# Reading the ImpM interface, one replacement at a time

Q: Where does this site begin?

A: With a methionine on a helix of the target, the type VI secretion system protein ImpM from Hyphomicrobiales. Its full sequence comes first, followed by that of the 81-residue minibinder.

Target sequence: MPEFSVTTKAAVGWYGKVPCVGDFVRSGLSPGFVQSWDHWLQGLMITGRETLQNQWQACYMSAPIWRFALPAGICGSHSVAGLVMPSVDRVGRQFPLCLAEEADDPAGDLYKRLLPAMPMLEDVALAMLEETAKLDLLQQIPQRLPSEESAFSIPEPSLQKSRLPCHFTGSEEEALAAMAQHDQATLWISSVDEDNRILLTPQMPSGSEMAHAIFDLNAPIWNKRA

Starting binder sequence: GYRDKLKFFNEKQKKVLKELIDLIESPEKIKKEYDKATKDLKKNFKEIEKEQSPEETRLFRQRFRLLLFSLKERYEELKKQ

Backbone model:
């Protein structure tokens, strides 16, 4: 098959808000994903505001970056992996920035393949919050993607399967192993202190408990037993 | 509130974030000191970026930059009064 009709592109695209622009930015992500993602986030943020009320502003502006992996059919037709960060536009309207890749591979495999790039993607997302940031920082992602494969290996699956939704703390290896126990689970990982906070949900996270878990660093589900 | 989340930051990071939060909550200080205070805060931020690893500073960089944006919004709002 000749290659002239398909050109390999940078796989990572973006969607969301950044302070340097007064409107949404989007590139390299399918309309199906963007539409589903936007609808989901609008709902999650409405729930977050209702749940957190007068605490919403402090929670949203303090919420951490979440890395994620989404099986095909959950949020658009493809598997998706990447990260999402609380953000604002030029006039302060809130909507997170997403940097993500869509692929036909299983979502766990896609996440593992992206893992060497995740630190660079996080740095780019964070740099977009600077006063002097320009959109061309996002456009530099294709030149900065590492070519090295991950040495990261997924542990053998446990004999016991967790019920979904569930949450725990642990390594990314443990999170991927737990995700692999299910036919369809979305995976969400955030590094807070030295621990990872891990969510596994059967669909996109929704409802007050999940909105609390995602947007509030102090959410009760992350507390150790009293 | 912003202060109950300071426990997620090391001592140097906390000091900078406390000062920024105090400023956001102090309208009279914002009116008088915005330019000097933000310059000093940015200098301290850069010192921490030099001294600490990307992993140690990820949450701090995010928090600082979003709070600095909120401070700017607060300053612009106060100028309209």

The methionine is the target's Met61. Binder residues Tyr2, on the first helix, and Leu66, on the fourth, both pack against it. Around it lie target Ala58, Cys59 and Ser62, then an apolar patch with Pro19 and Val88, and an acidic side with Glu122, Asp123, Glu130 and Glu131. The binder meets those acids with Arg58, Arg61, Arg65 and Lys42.

Q: Is any of this measured?

A: No. Structures and verdicts alike are a prediction model's view of the interface, not laboratory results. Each round tests replacements on the working design, the best one so far.

## 1. R61D + R65Q + F69N

Q: Up, down or flat: how does the R61D + R65Q + F69N variant affect binding?

A: Down, and by a large margin, in the prediction. The working design stays as it was. All three residues sit on helix 4, where Arg61 pairs with target Asp123, Arg65 with Glu130, and Phe69 packs on Pro19, Val88, Arg90 and Gly92. The variant has no reliably predicted placement, so its new contacts cannot be read. An aspartate facing Asp123 probably repels it, but the three effects cannot be separated.

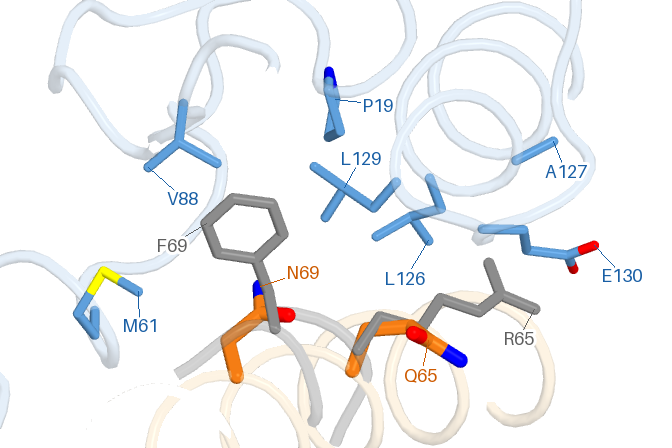
Close-up of F69N and R65Q, old side chains gray, new ones orange and target residues blue, including Pro19, Val88, Leu129 and Glu130, with the variant laid onto the earlier design's pose. The close-ups each come from a single predicted structure, whose polar contacts are dashed; some don't hold up in repeat predictions, and the text doesn't count them.

## 2. D4T + K42R + L59Y

Q: Would you expect D4T + K42R + L59Y to destabilise the binder–target complex?

A: Yes, the complex is predicted to be much less stable, and the working design is kept. Yet the contacts look healthy. Position 4, on helix 1, keeps its backbone hydrogen bond to target Asn218, and Arg42, on helix 3, keeps the salt bridge with Glu131. On helix 4, Tyr59 still packs on Pro64 and adds Ser191 and Val192, plus a hydrogen bond to the backbone of Ser191. Only Arg63's hydrogen bond to Ser62 disappears. These contacts do not explain so large a drop.

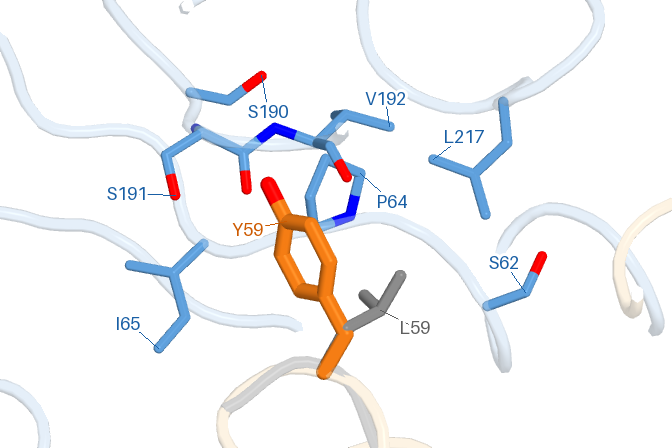
Close-up of L59Y beside target residues Pro64, Ser191, Val192 and Leu217.

## 3. G1S + K5M + F69H

Q: How would you rate G1S + K5M + F69H as a modification to the binder?

A: Harmful, most likely, so it is not carried forward. Ser1 keeps the backbone hydrogen bond to target Gln55. Met5, on helix 1, still packs on Cys59, Ser62 and Leu217 but loses the salt bridge with Asp216. His69 holds Pro19 and Val88 and lets go of Arg90 and Gly92, while Gln62 and Leu66 pick up packing nearby. Losing a positive charge opposite Asp216 may contribute, though the trio hides each share.

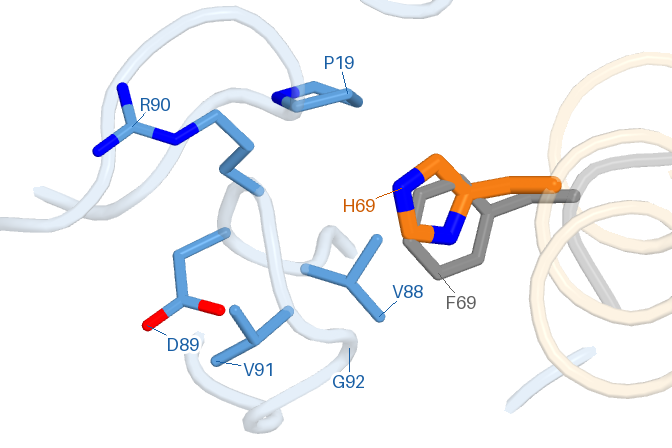
Close-up of F69H beside target residues Pro19, Val88, Arg90 and Gly92.

## 4. F8M

Q: Sorry for my English, but I want to ask: after the F8M mutation, is the binding to the target going down?

A: Yes, it is predicted to go down, and the working design keeps Phe8. This loop residue packs on target Val192 and Leu217; Met8 reaches only Leu217. Nearby, Lys5 loses its salt bridge with Asp216, Lys7 its hydrogen bond to Asn218, and Arg63 its hydrogen bond to Ser62. The likely reason is that methionine lacks the broad, flat ring that covers both apolar residues.

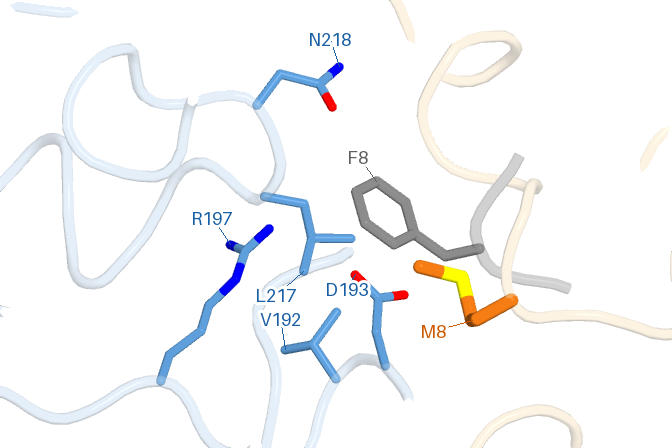
Close-up of F8M beside target residues Val192, Asp193, Leu217 and Asn218.

## 5. K7R

Q: Does K7R leave binding intact?

A: Yes, essentially untouched, according to the prediction. With no gain, the working design retains Lys7. This loop residue hydrogen-bonds to target Asn218, and Arg7 does the same, although it now sits near the like-charged Arg197. Both side chains are long and positive, which probably makes them interchangeable here.

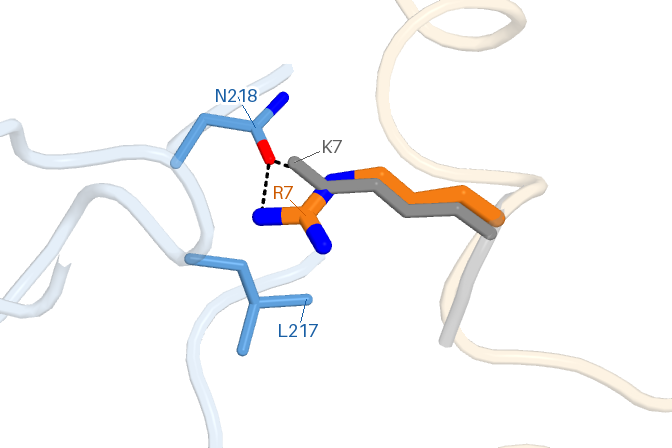
Close-up of K7R beside target residues Leu217 and Asn218.

## 6. F69Y

Q: Up, down or flat: what does F69Y do to binding?

A: Down, by a large predicted margin; Phe69 stays. Tyr69 still packs on target Pro19 and Val88 but no longer on Arg90 and Gly92. Leu66 gains Pro86, while Arg63 loses its hydrogen bond to Ser62. The replacement adds only a hydroxyl, so the spot perhaps has little room for a larger ring.

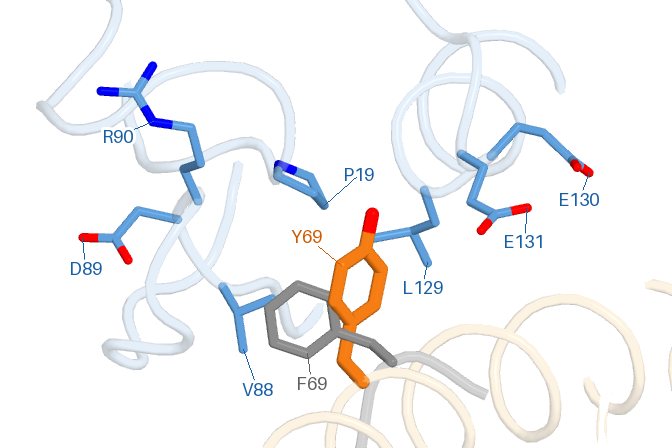
Close-up of F69Y beside target residues Pro19, Val88, Arg90 and Glu130.

## 7. Y2N + L59F + Q62T

Q: Would you expect Y2N + L59F + Q62T to destabilise the complex?

A: Yes, strongly, in the model's view, and the working design does not change. Asn2 keeps target Ala58 but loses Met61. Phe59 holds Pro64 and adds Val192 and Leu217. Thr62 still packs on Leu126, without glutamine's hydrogen bond to the backbone of Ala63. Asp4's backbone bond to Asn218 also goes. Threonine is shorter than glutamine, which may cost that bond, but no single replacement can be blamed.

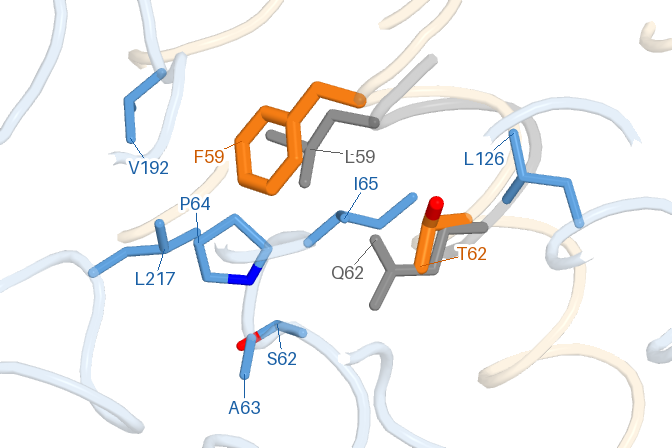
Close-up of Q62T and L59F beside target residues Ala63, Pro64, Leu126 and Leu217.

## 8. Q62N

Q: How does Q62N rate as a modification to binding?

A: Harmful, most likely, and Gln62 remains in the working design. Asn62 keeps both original contacts: the hydrogen bond to the backbone of target Ala63 and the packing on Leu126. Arg61 even gains Leu126, and Leu66 gains Pro86. The contacts therefore do not explain the loss; asparagine's shorter side chain may simply fit less well.

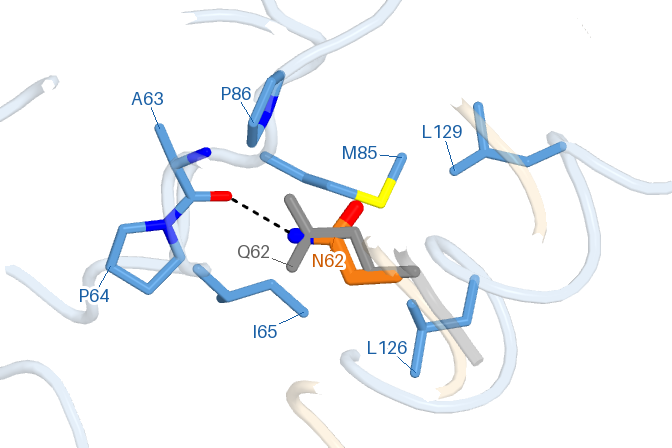
Close-up of Q62N beside target residues Ala63, Met85, Pro86 and Leu126.

## 9. E73L

Q: Sorry for my English again: after E73L, is the binding to the target going down?

A: No, it is predicted to go up instead, and E73L joins the working design. Glu73, near the end of helix 4, makes only marginal contact with target Val91 and Gly92. Leu73 packs properly on Val91, while Phe69 gives up Gly92. An apolar side chain probably suits the valine better than a charged one.

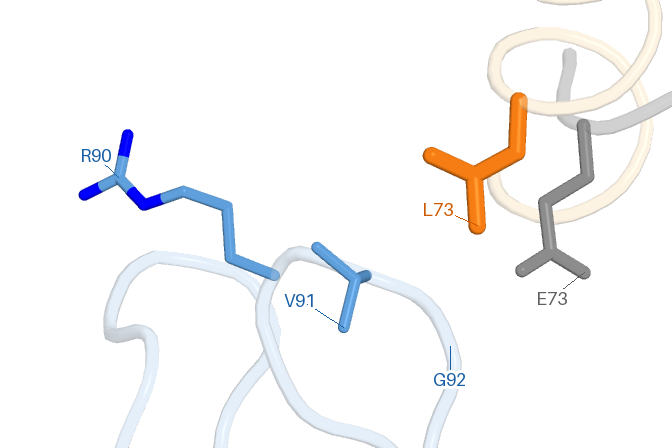
Close-up of E73L beside target residues Arg90, Val91 and Gly92.

## 10. R65E

Q: Does R65E leave binding intact?

A: Yes, about level in the prediction, so the working design keeps Arg65. The contacts suggest otherwise. Arg65 has a salt bridge with target Glu130 and a hydrogen bond to the backbone of Leu126; Glu65 loses both and sets a like charge near Glu130. It still packs on Leu129 and Glu130. Phe69 regains Gly92, but Leu73 loses Val91. Nothing in these contacts clearly explains the flat result.

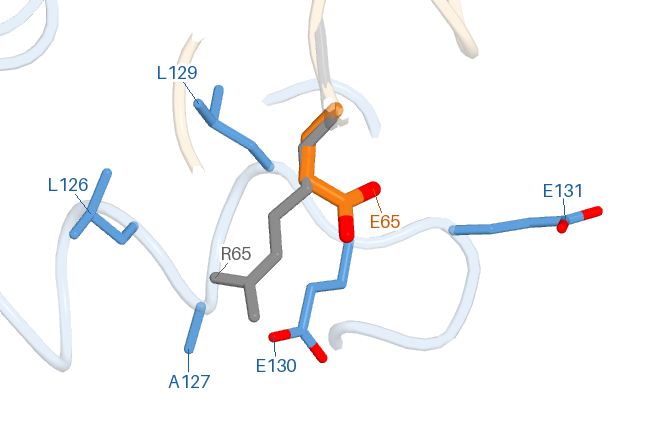
Close-up of R65E beside target residues Leu126, Leu129, Glu130 and Glu131.

## 11. L66E

Q: Up, down or flat: how does L66E affect binding?

A: Down, with a large predicted loss; Leu66 stays. It packs on target Met61, Pro86 and Leu129 from the middle of helix 4. Glu66 keeps Met61 and Leu129 but drops Pro86, and Tyr2 loses Met61 as well. A negative charge among apolar side chains is the likely problem.

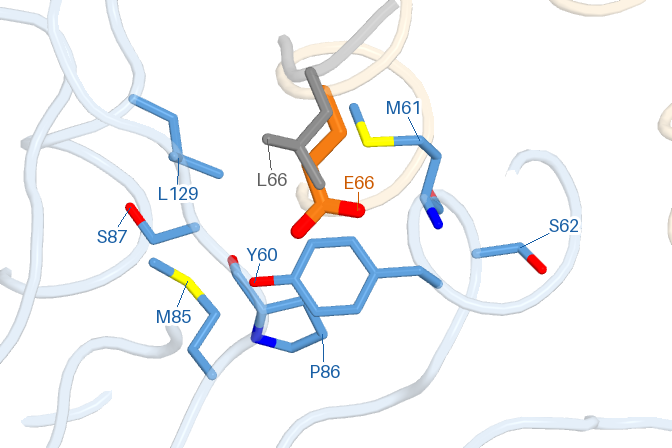
Close-up of L66E beside target residues Met61, Pro86, Ser87 and Leu129.

## 12. R63K

Q: Would you expect R63K to destabilise the complex?

A: No, its stability is predicted to stay about the same, and the working design keeps Arg63. The arginine packs on target Ser62; Lys63 hydrogen-bonds to it instead. One modest contact replaces another and the positive charge is unchanged, which may be why little shifts.

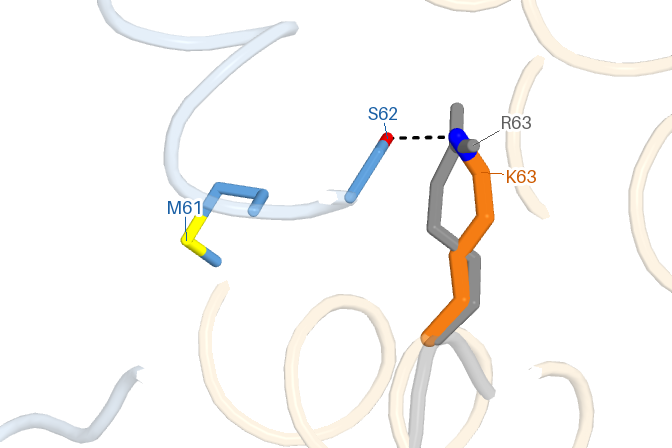
Close-up of R63K beside target residues Met61 and Ser62.

## 13. Y2L

Q: And Y2L, how does it rate?

A: Neutral, most likely, so Tyr2 is retained. Tyr2 packs on target Ala58 and Met61, whereas Leu2 packs on Ala58 alone. Leucine is still apolar and fairly large, which perhaps makes up for the lost contact.

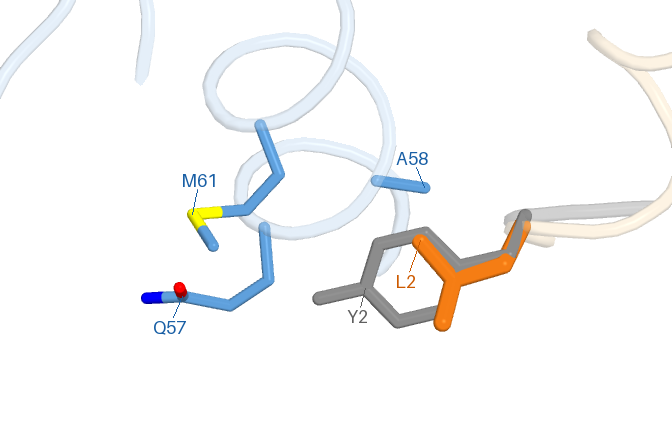
Close-up of Y2L beside target residues Gln57, Ala58 and Met61.

## 14. G1A + F8K + L59F

Q: Sorry for my English, but after G1A + F8K + L59F, is the binding going down?

A: Yes, far down in the prediction, and the working design stands. Ala1 loses the backbone hydrogen bond to target Gln55. Phe8 packs on Val192, Asp193, Leu217 and Asn218, but Lys8 only just comes near Asp193. Phe59 leaves Pro64 and Leu217 for Ser191, and Lys5 loses its packing on Cys59, Ser62 and Leu217. A charged lysine is probably a poor stand-in for an apolar ring, though the three changes remain entangled.

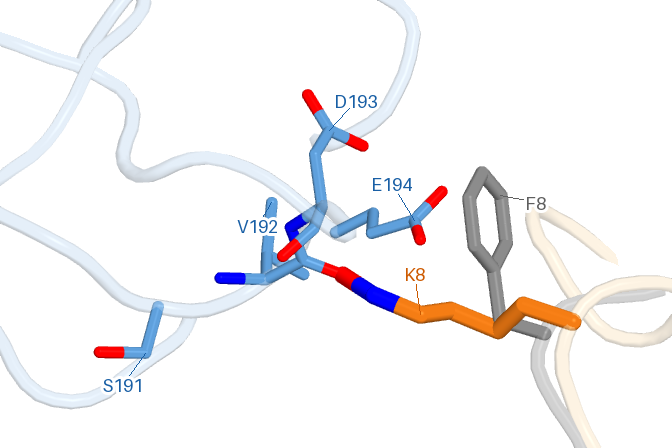
Close-up of F8K beside target residues Ser191, Val192 and Asp193, with the old binder laid onto the new pose.

## 15. Y2F

Q: Does Y2F leave binding intact?

A: Yes, it looks essentially untouched in the prediction, and the working design still carries Tyr2. Phe2 packs on the same target residues, Ala58 and Met61. The replacement removes only a hydroxyl, which seems to matter little here.

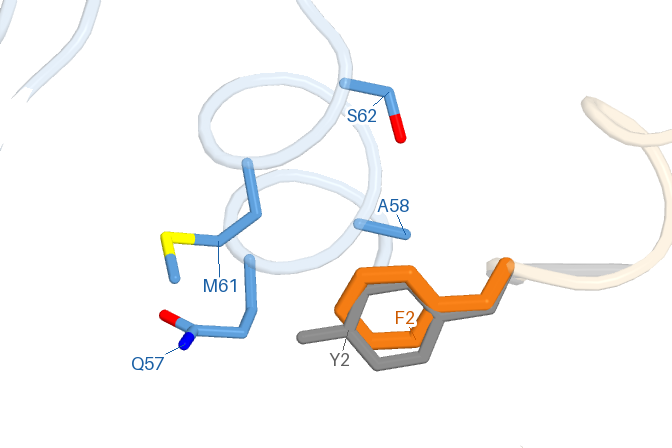
Close-up of Y2F beside target residues Gln57, Ala58 and Met61.

## 16. K42H + Q62D + F69Y

Q: Up, down or flat for K42H + Q62D + F69Y?

A: Down, by a large predicted margin, so none of the three is adopted. His42 has no steady contact in place of lysine's salt bridge with target Glu131. Asp62 loses the hydrogen bond to the backbone of Ala63 and merely skims its neighbours. Tyr69 keeps Pro19 and Val88 and gains a hydrogen bond to the backbone of Arg90, which evidently does not rescue the variant. Weaker charge pairing at position 42 may contribute, but the shares cannot be divided.

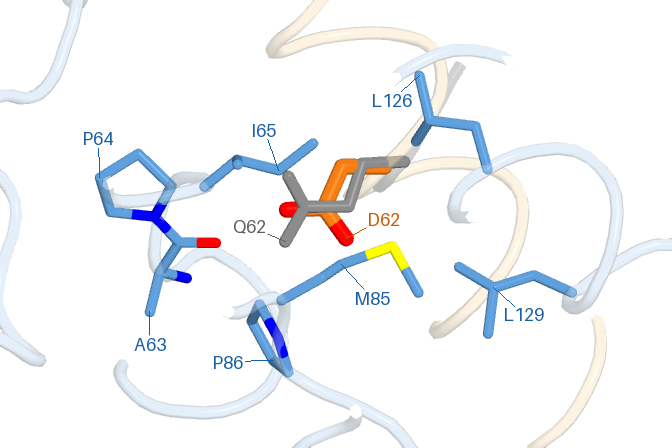
Close-up of Q62D beside target residues Ala63, Met85, Pro86 and Leu126.

## 17. G1S + Y2F + R58K

Q: Would you expect G1S + Y2F + R58K to destabilise the complex?

A: No, stability is predicted to stay about level, and the working design is unchanged. Ser1 loses the backbone hydrogen bond to target Gln55. Phe2 adds Gln57 to Ala58 and Met61. Lys58, on helix 4, keeps its packing and salt bridge with Glu122 and gains Ile65, despite the like-charged Arg67 nearby. Retaining the positive charge opposite Glu122 probably helps hold things steady.

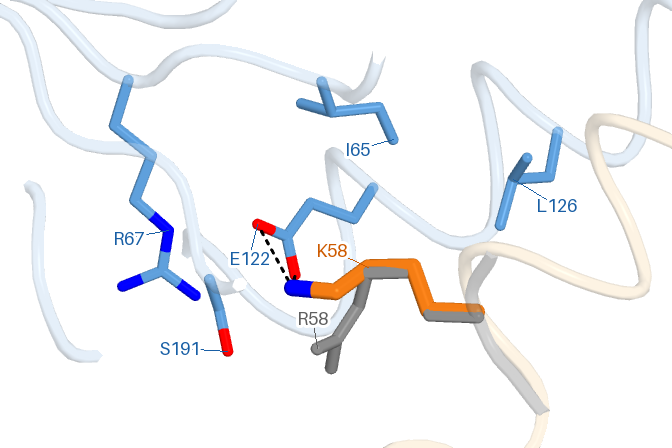
Close-up of R58K beside target residues Ile65, Arg67, Glu122 and Leu126.

## 18. Y2F + R63F + F69H

Q: How do you rate Y2F + R63F + F69H as a modification to binding?

A: Beneficial, most likely, and all three enter the working design. Phe2 packs on target Gln57, Ala58 and Met61. Phe63 reaches Met61 as well as Ser62, plausibly because an apolar ring suits the methionine. His69 keeps only Val88, losing Pro19 and Arg90. Gln62 gains a hydrogen bond to the backbone of Met61, while Lys7 loses Asn218. Y2F alone was flat, but neither R63F nor F69H has been tested alone, so the credit stays shared.

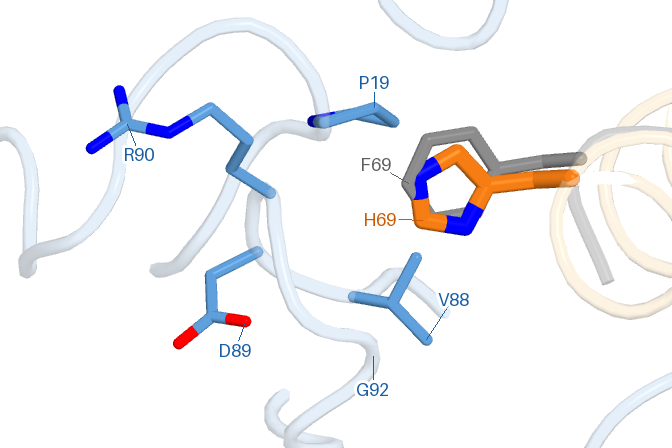
Close-up of F69H beside target residues Pro19, Val88, Arg90 and Gly92.

## What the target wants

Q: Which design comes out best?

A: The one from round 18, which carries E73L, Y2F, R63F and F69H. It is predicted to bind far better than the starting design.

Final binder sequence: GFRDKLKFFNEKQKKVLKELIDLIESPEKIKKEYDKATKDLKKNFKEIEKEQSPEETRLFRQFFRLLLHSLKLRYEELKKQ

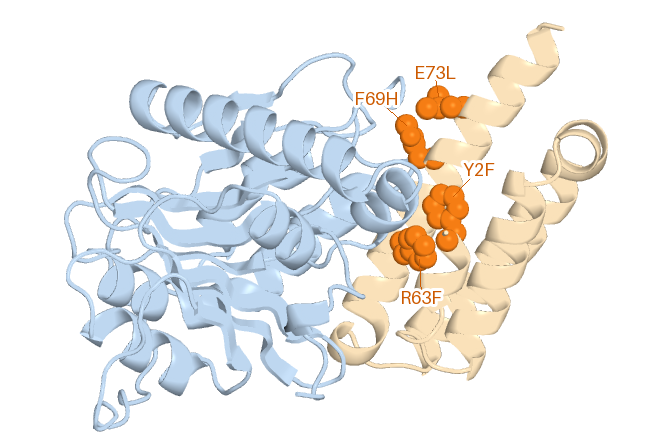
The whole final complex, with the target pale blue, the binder pale orange and the side chains that differ from the start shown as orange spheres.

Q: What do the predictions favor in a binder for this site?

A: An apolar core first. Leucine at 66 sits among Met61, Pro86 and Leu129, and glutamate there costs a great deal. Phenylalanine at 8 covers Val192 and Leu217 better than methionine does. Leucine at 73 suits Val91. Position 2 accepts tyrosine, phenylalanine or leucine about equally. Phenylalanine at 63 looks promising beside Met61, though it was tested only in company.

Position 69 needs more care. Tyrosine alone is strongly disfavored. Histidine appears in one losing group and one winning group, so its own effect is open.

Glutamine suits position 62: asparagine is worse alone, and threonine and aspartate appear only in groups that fall far. Around the rim, positive residues at 5, 42, 58 and 61 pair with Asp216, Glu131, Glu122 and Asp123. Keeping them is sensible, but the evidence comes from grouped replacements, and R65E, which turns a charge against Glu130 at no predicted cost, warns against counting salt bridges as guaranteed gains.

What to avoid, then, is charge in the apolar core, a tyrosine at 69 and a shortened side chain at 62. Changes at 59 call for caution too, since tyrosine and phenylalanine there appear only in losing groups, even where they add contacts.